# Reading the interface between a minibinder and a bacterial phosphatase

The starting design is a 63-residue minibinder whose three helices gather around exposed loops of its target, a bacterial protein-tyrosine-phosphatase. All the structures and outcomes here are computed predictions, and none comes from an assay.

The target's sequence: MEKIVFVCLGNICRSPMAEFVMKDLVEKAGNESNFLIESRATSSWEHGNPIHSGTQTKLKEQKIAFDLQKGSQKISSEDFYEFDKIIAMDESNLENLRKMAPEGTSQKIAMLLEQGVPDPWFTGDFQETYQLVKTGCQRLLDEIV

The starting binder's sequence: QNRKEQMAMLHAEYLDKGGNMSEAEFKELLREFLKKNAGMTDIDLTDKFIDHVVRMYREWAAQ

Here is the predicted structure of the unmutated complex.
């Protein structure tokens, strides 16, 4: 079983989109039972808040299932040990994750895309976010299987 | 939800420090508030991010 966690600053826009896009990709590849896929935040800024409406709208448009009851949660020390891959959305996420990482876990941390995924919280562009996230998630899936 | 509570807490700190500071002084208050209460780091707290939160606070306060 491959355990993957996607991480962004707030866990309401980018990392939930990546979580549910990746779940959809592995399901459509007939490989769902071989993956555990979750998402977390580097901060508690959005703690307990639901998936952003822009992300929800985008997922609905693409006919991708998601968990309406998911709330934002900050990555824990236990998560660094639990997951096999810890995937940052941008360079600030990556640097924060490296500072937070317990001994022996920082090798699990990588970027989804080399140039990062811009934060739609600032841009308002959830279509761009979706396209980049799908590209990155498809590449990640191809590398594993 | 926690965002409205965070805005109210930020406002309480603003009033506790006199309630009449420059924009630059308020942004410094906001930076320290976000570090203490949201676990953010200097890397997260760009001018763009801070300007966005200032706008959110002003909208909250105008209600």
């Amino acid at each position: 079983m491959e355990k993957i966690v996607f991480v962004c600053l707030g866990n309401i826009c980018r990392s939930p989109m990546a979580e549910f896009v990746m779940k959809d990709l592995v399901e459509k590849a007939g490989n769902e039972s071989n993956f555990l896929i979750e998402s977390r935040a580097t901060s508690s800024w959005e703690h307990g808040n639901p998936i952003h409406s822009g992300t929800q709208t985008k997922l609905k448009e693409q006919k991708i299932a998601f968990d309406l009851q998911k709330g934002s949660q900050k990555i824990s020390s236990e998560d660094f040990y639990e997951f096999d891959k810890i995937i940052a959305m941008d360079e600030s996420n990556l640097e924060n994750l490296r500072k937070m990482a317990p001994e022996g876990t920082s090798q699990k941390i990588a970027m989804l895309l080399e140039q990062g995924v811009p934060d739609p919280w600032f841009t308002g562009d959830f279509q761009e976010t979706y396209q980049l996230v799908k590209t990155g998630c498809q590449r990640l899936l191809d590398e594993i299987v | 939800q926690n965002r409205k509570e965070q805005m109210a807490m930020l406002h309480a700190e603003y009033l506790d420090k006199g309630g009449n500071m420059s924009e630059a002084e308020f942004k410094e208050l906001l930076r320290e508030f976000l570090k203490k209460n949201a676990g953010m780091t200097d890397i997260d707290l760009t001018d763009k991010f801070i300007d966005h939160v200032v706008r959110m606070y002003r909208e909250w306060a105008a209600q």

Every binder helix touches the target's W45, through Q6 and M7 on helix 1, L34 and A38 on helix 2, and F49, V53 and M56 on helix 3. Helix 3 also lies against the target's W121 and F122, while the binder loop leading into it reaches L9, W45 and a target helix carrying S92, E95 and N96.

Each mutant makes one substitution in the working design, meaning the best design so far, and is compared with it.

## The binder's loop and the surrounding helices

What does I to R at position 43 do? The mutant scores below the working design. In the binder's loop, I43 rests against the target's S92 and E95. An arginine might seem a natural partner for that glutamate, but the complex can no longer be modelled with confidence. The compact, nonpolar isoleucine may simply fit this surface better than a long, charged chain.

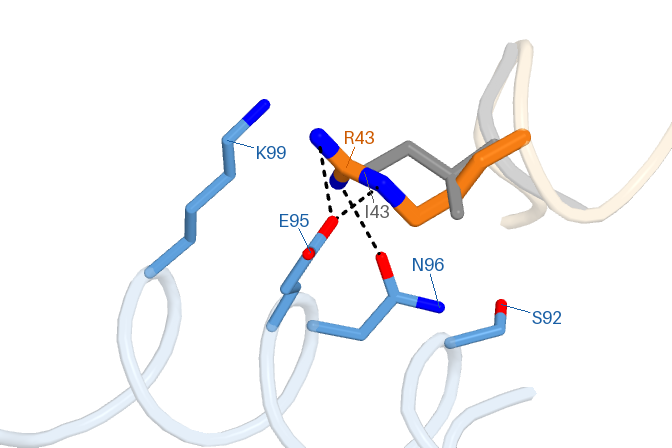
I to R at position 43 beside the target's S92, E95, N96 and K99, with the old side chain gray, the new one orange and target residues blue. In every panel, a dashed line is a polar contact in that particular model; the text follows the consensus of the predictions, so the two can differ.

How does M to Y at position 40 fare? It underperforms by a wide margin in silico. M40, in the same loop, nestles against the target's L9 and W45, and with tyrosine there the binder has no reliable placement. Methionine can bend to fit between its neighbors, whereas a rigid ring with a polar tip probably demands more room than is available.

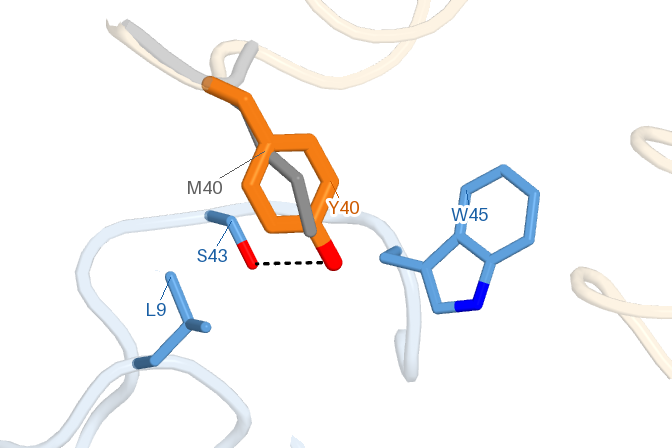
M to Y at position 40, with the target's L9, S43 and W45.

What about M to G at position 7, on helix 1? This mutant scores below the working design. M7 leans on the target's W45, and the glycine version yields no dependable binding arrangement. Glycine removes the side chain and also tends to destabilize helices, so the cost could lie in the binder's own fold as much as in the contact.

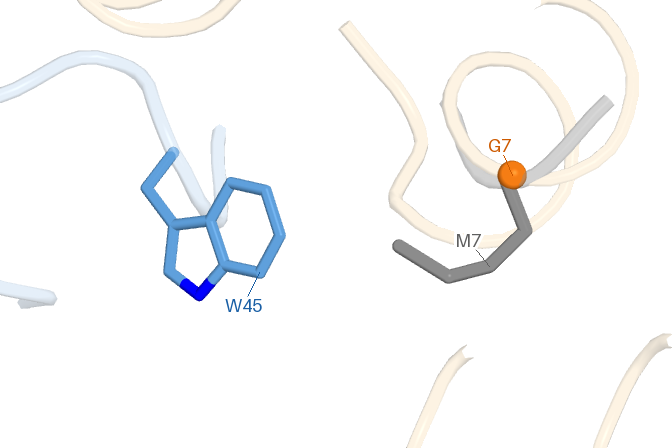
M to G at position 7, with the target's W45.

Does K to Q at position 48 make a difference? The mutant scores about level with the working design, which keeps its lysine. On helix 3, glutamine lies against the target's F122 just as K48 does, suggesting that this contact uses the side chain's carbon stem and does not need a positive charge. The binder's M7 and M56 lose touch with W45 at no evident cost.

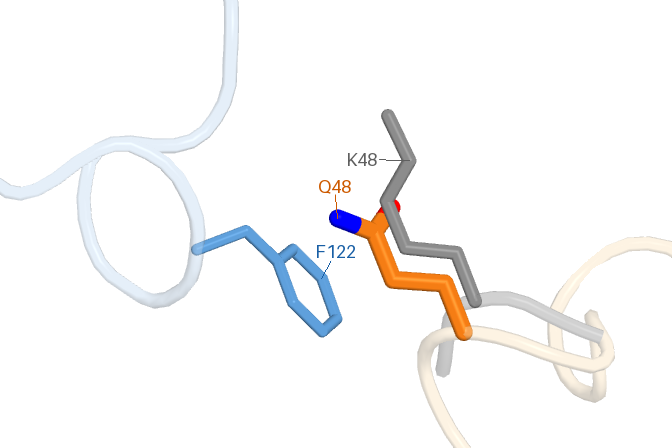
K to Q at position 48, with the target's F122.

Back in the loop, what follows from I to E at position 43? The mutant scores far below the working design. Isoleucine's packing on the target's S92 and E95 gives way to an uncertain pose. Both charges have now fared poorly here, which points to a preference for a nonpolar side chain, and repulsion from E95 could explain glutamate's larger penalty.

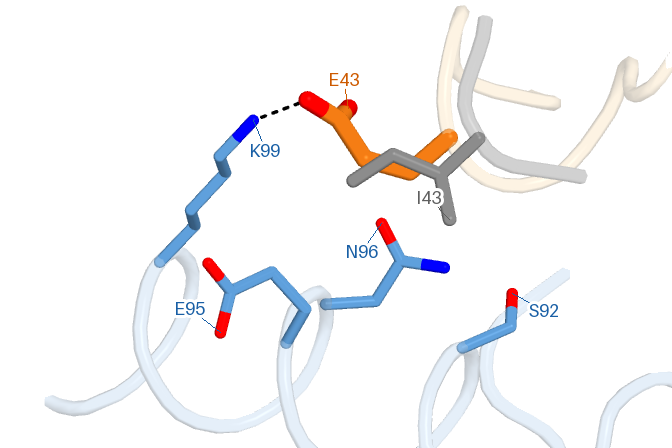
I to E at position 43, with the target's S92, E95, N96 and K99.

And M to L at position 40? It greatly outperforms the working design in silico, and the substitution is carried forward. Leucine keeps methionine's contacts with the target's L9 and W45 and also reaches the target's S43. Elsewhere, the binder's Q6 gains a hydrogen bond to the W45 backbone and A38 forms a backbone-to-backbone bond with the same residue, while M7 stops touching it.

Leucine is branched, less flexible than methionine and smaller than tyrosine. It plausibly fills this hydrophobic space without crowding it, letting the binder settle where those hydrogen bonds can form.

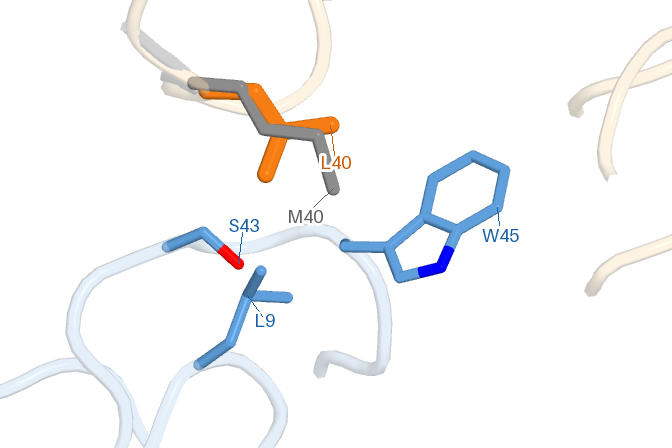
M to L at position 40, with the target's L9, S43 and W45.

## The surface from L9 and N96 to F122

What happens with F to G at position 49? The mutant scores far below the working design, which now contains L40. From helix 3, the binder's F49 touches the target's L9, W45, W121 and F122, linking the hydrophobic parts of the site. With glycine, no trustworthy pose emerges. Removing the ring probably leaves a hole in the middle of the interface, and glycine may loosen the helix too.

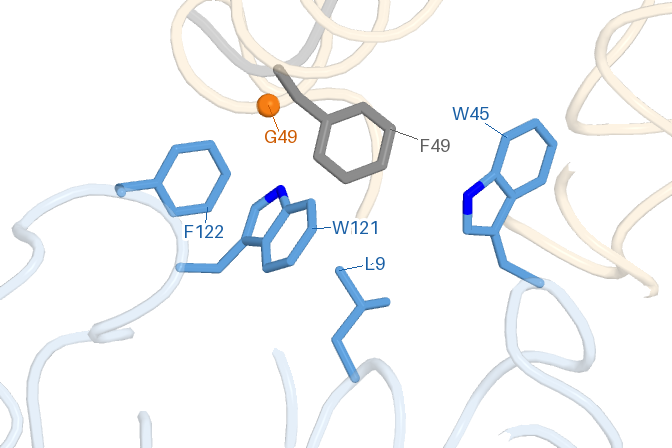
F to G at position 49, with the target's L9, W45, W121 and F122.

Next, how does D to E at position 44 compare? It underperforms heavily in silico. The binder's loop residue D44 sits against the target's L9 and hydrogen bonds to N96, but the glutamate mutant cannot be placed confidently. The charge is unchanged and the chain is only one carbon longer, so reach appears to matter: a hydrogen bond needs its partners at the proper distance and angle.

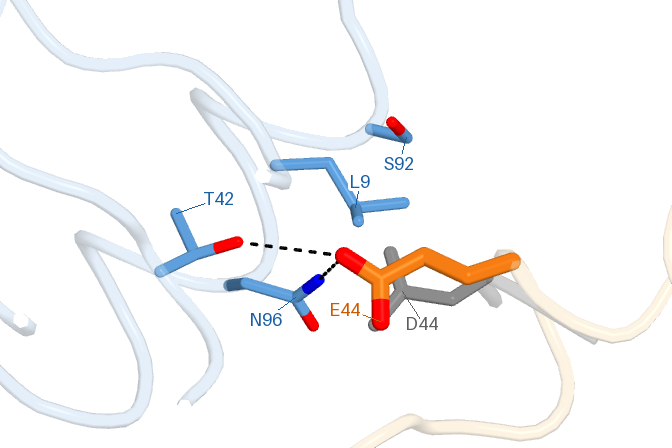
D to E at position 44, with the target's L9, T42, S92 and N96.

What comes of K to E at position 48? This mutant scores below the working design. Glutamate still packs against the target's F122, but the binder's H52, one helical turn away, loses its own contact with that ring. Since the similarly shaped glutamine makes little difference, the negative charge is the likely problem, perhaps because it disturbs how neighboring side chains lie.

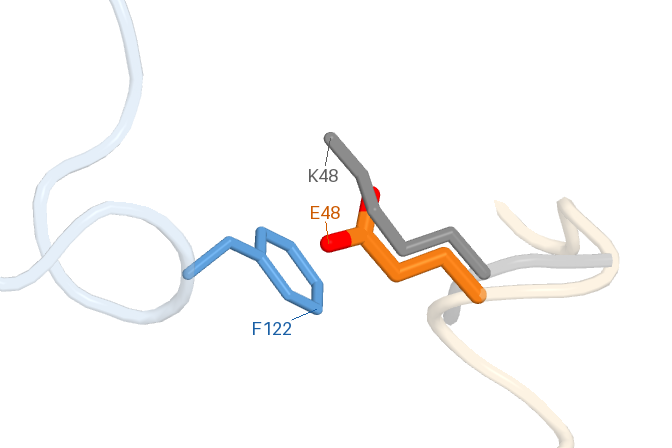
K to E at position 48, with the target's F122.

How does the design respond to D to H at position 44? The mutant scores far below the working design. Where aspartate meets the target's L9 and N96, histidine leaves the binder's position in doubt. Histidine can form hydrogen bonds, but it is bulkier and lacks the negative charge. Taken with glutamate, this suggests a tight spot suited to a short carboxylate.

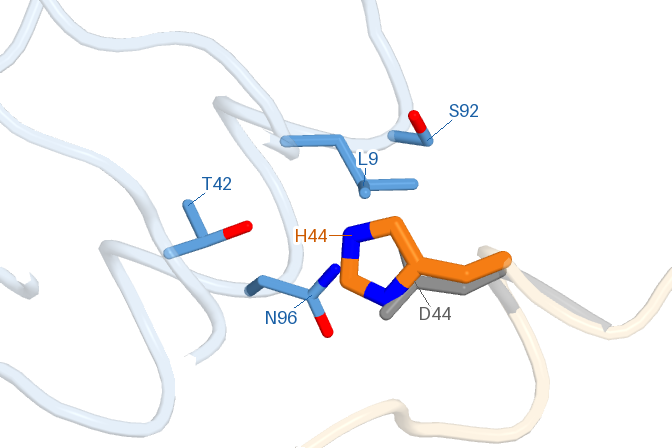
D to H at position 44, laid onto the earlier design's pose, with the target's L9, T42, S92 and N96.

## The rim around W45

What is the effect of Q to R at position 6? The mutant underperforms in silico. On helix 1, arginine does what glutamine does, packing on the target's W45 and hydrogen bonding to its backbone. The binder's N2 even gains a bond to the backbone of the target's H47, although R3 stops packing on W45 and T41 stops packing on N96. The larger side chain may shift the binder's seating, but these mixed changes do not clearly explain the result.

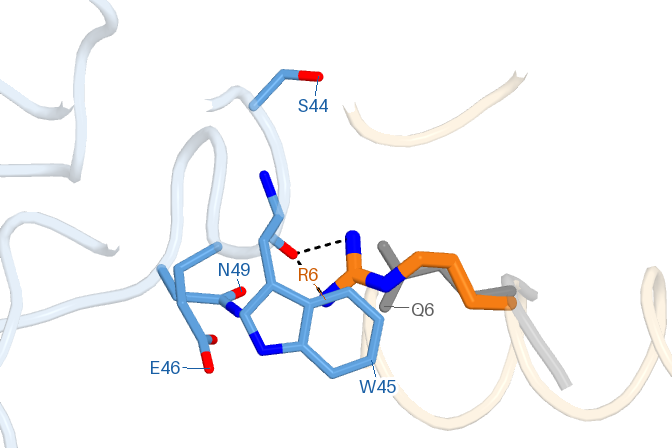
Q to R at position 6, with the target's S44, W45, E46 and N49.

On helix 2, what does L to A at position 34 change? The mutant scores roughly the same as the working design, so leucine stays. L34 rests on the target's W45, which alanine only grazes. The binder's R3 and M56 also stop packing there, and A38 loses its backbone bond to W45. The contacts do not explain why so much can go with so little effect, but a large side chain seems optional at this position.

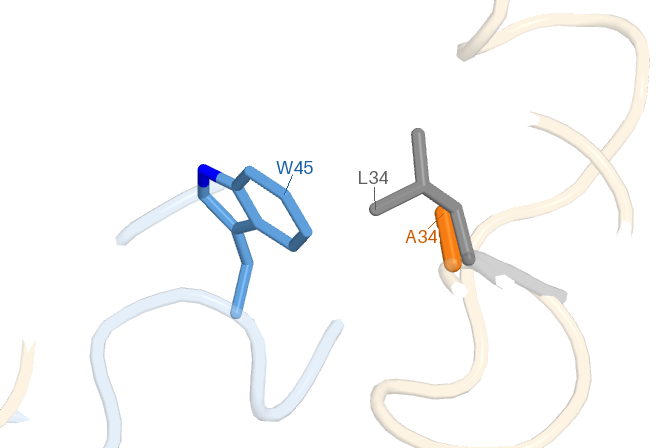
L to A at position 34, with the target's W45.

Where does Q to V at position 6 land? It scores below the working design. Valine hardly reaches the target's W45 and has no polar group to replace glutamine's hydrogen bond, and the binder's R3 again loses its packing on the tryptophan. Because arginine keeps the bond and also underperforms, glutamine's advantage probably lies in combining a donor with moderate length and no charge.

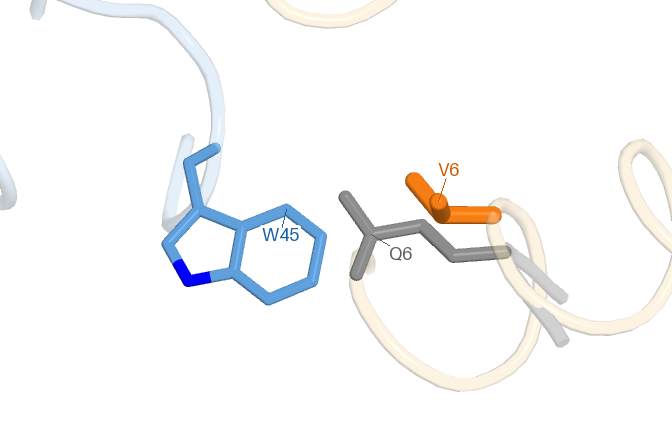
Q to V at position 6, with the target's W45.

What about R to M at position 3, one turn earlier on helix 1? The mutant falls far below the working design in silico. R3 packs on the target's W45 and forms a salt bridge with E46. Methionine preserves the packing but cannot pair with the glutamate, and both Q6's hydrogen bond and M56's contact with W45 disappear. The salt bridge likely helps hold helix 1 in position.

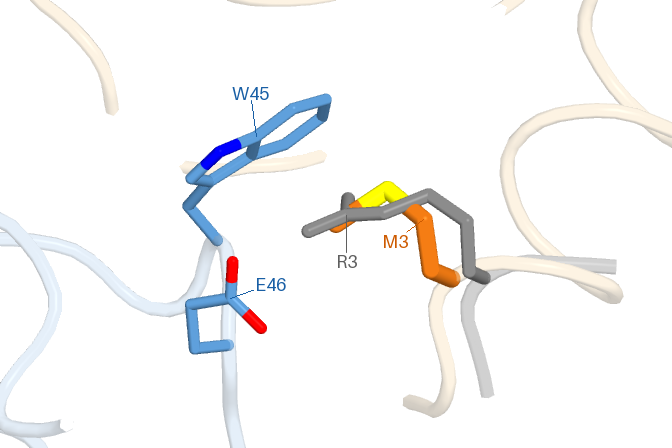
R to M at position 3, with the target's W45 and E46.

## Helices 3 and 1 at the two tryptophans

How does M to A at position 56 turn out? It scores far below the working design. On helix 3, M56 spans the target's W45 and W121, while alanine makes no lasting contact with the target. The binder's Q6 and A38 also lose their hydrogen bonds to W45, and L40 no longer packs on it.

Other mutants give up M56's contact with W45 at little cost. The damage here may therefore come from also losing W121, or from removing bulk that supports the surrounding binder residues.

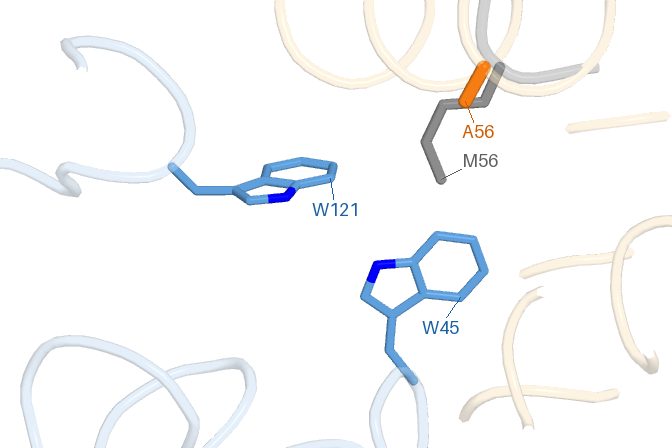
M to A at position 56, with the target's W45 and W121.

What does H to R at position 52 bring? The mutant outperforms the working design in silico, and arginine is carried forward alongside L40. H52, on helix 3, lies against the target's W121 and F122. Arginine gives up F122 but keeps W121 and adds a hydrogen bond to its backbone. Its long stem can rest on the tryptophan while its tip reaches the main chain, a combination that plausibly outweighs the lost packing.

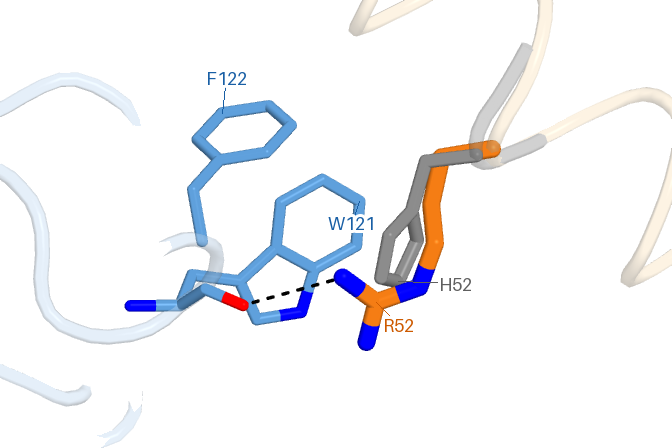
H to R at position 52, with the target's W121 and F122.

One residue along, how does V to A at position 53 do? It scores below the updated working design. V53 touches the target's W45, but alanine has no persistent contact, and the binder's Q6 stops packing on the tryptophan as well. Alanine suits helices well, so the penalty more likely reflects a gap left beside the ring.

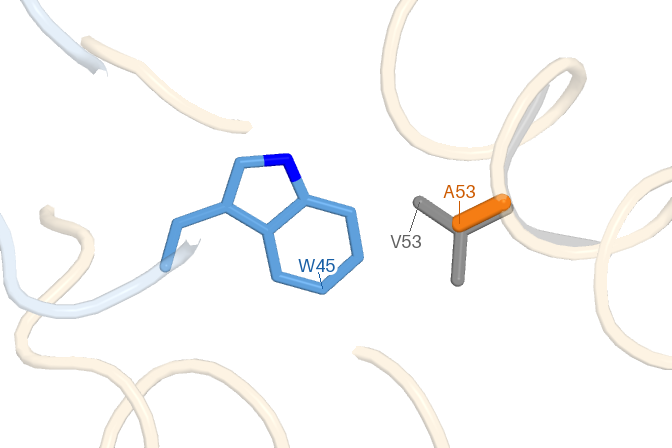
V to A at position 53, with the target's W45.

And what of R to F at position 3? This mutant underperforms in silico. In the current working design, R3 packs on the target's W45, hydrogen bonds to its backbone and pairs with E46. Phenylalanine merely brushes W45 and can make neither polar interaction, while the binder's M56 loses its contact with that ring. As with methionine, a hydrophobic side chain appears to be a poor substitute for arginine's charged tip.

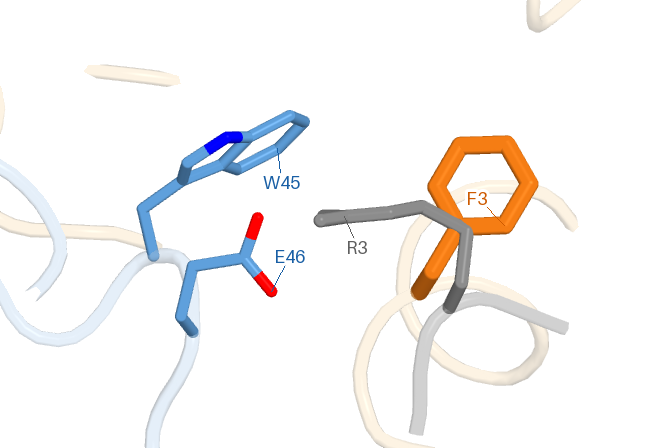
R to F at position 3, with the target's W45 and E46.

## What this target wants from a binder

The best design overall carries M to L at position 40 and H to R at position 52. It scores far above the starting design, and its interface is predicted with confidence.

Its sequence: QNRKEQMAMLHAEYLDKGGNMSEAEFKELLREFLKKNAGLTDIDLTDKFIDRVVRMYREWAAQ

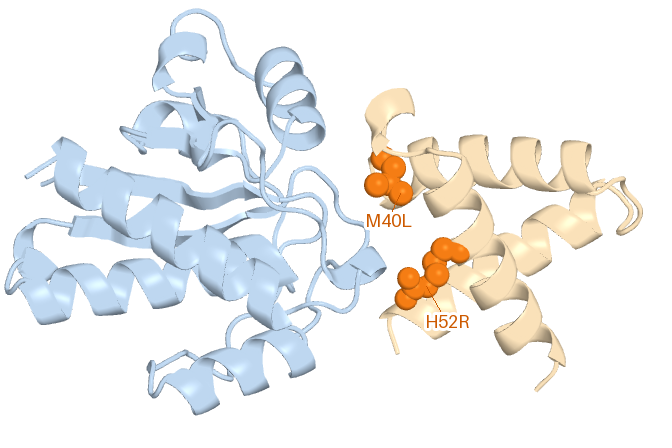
The whole final complex, with the target pale blue, the binder pale orange and the side chains that differ from the start as orange spheres.

The predictions favor a close hydrophobic fit around the target's W45, extending to L9, W121 and F122. On the binder, that means leucine at position 40, a large ring at 49, a long nonpolar chain at 56 and valine's modest bulk at 53. Nonpolar I43 is favored against the target's S92 and E95.

Around that core, they favor polar groups with the proper reach. The binder's R3 pairs with the target's E46, Q6 bonds to the W45 backbone, the short D44 meets N96, and R52 reaches the W121 backbone. There is some latitude at binder positions 34 and 48, which tolerate alanine and glutamine respectively.

The predictions argue against glycine at binder positions 7 and 49, alanine at 53 and 56, and tyrosine at 40. They also disfavor either charge at 43, a negative charge at 48, larger side chains at 44, arginine or valine at 6, and trading R3's salt bridge for hydrophobic bulk.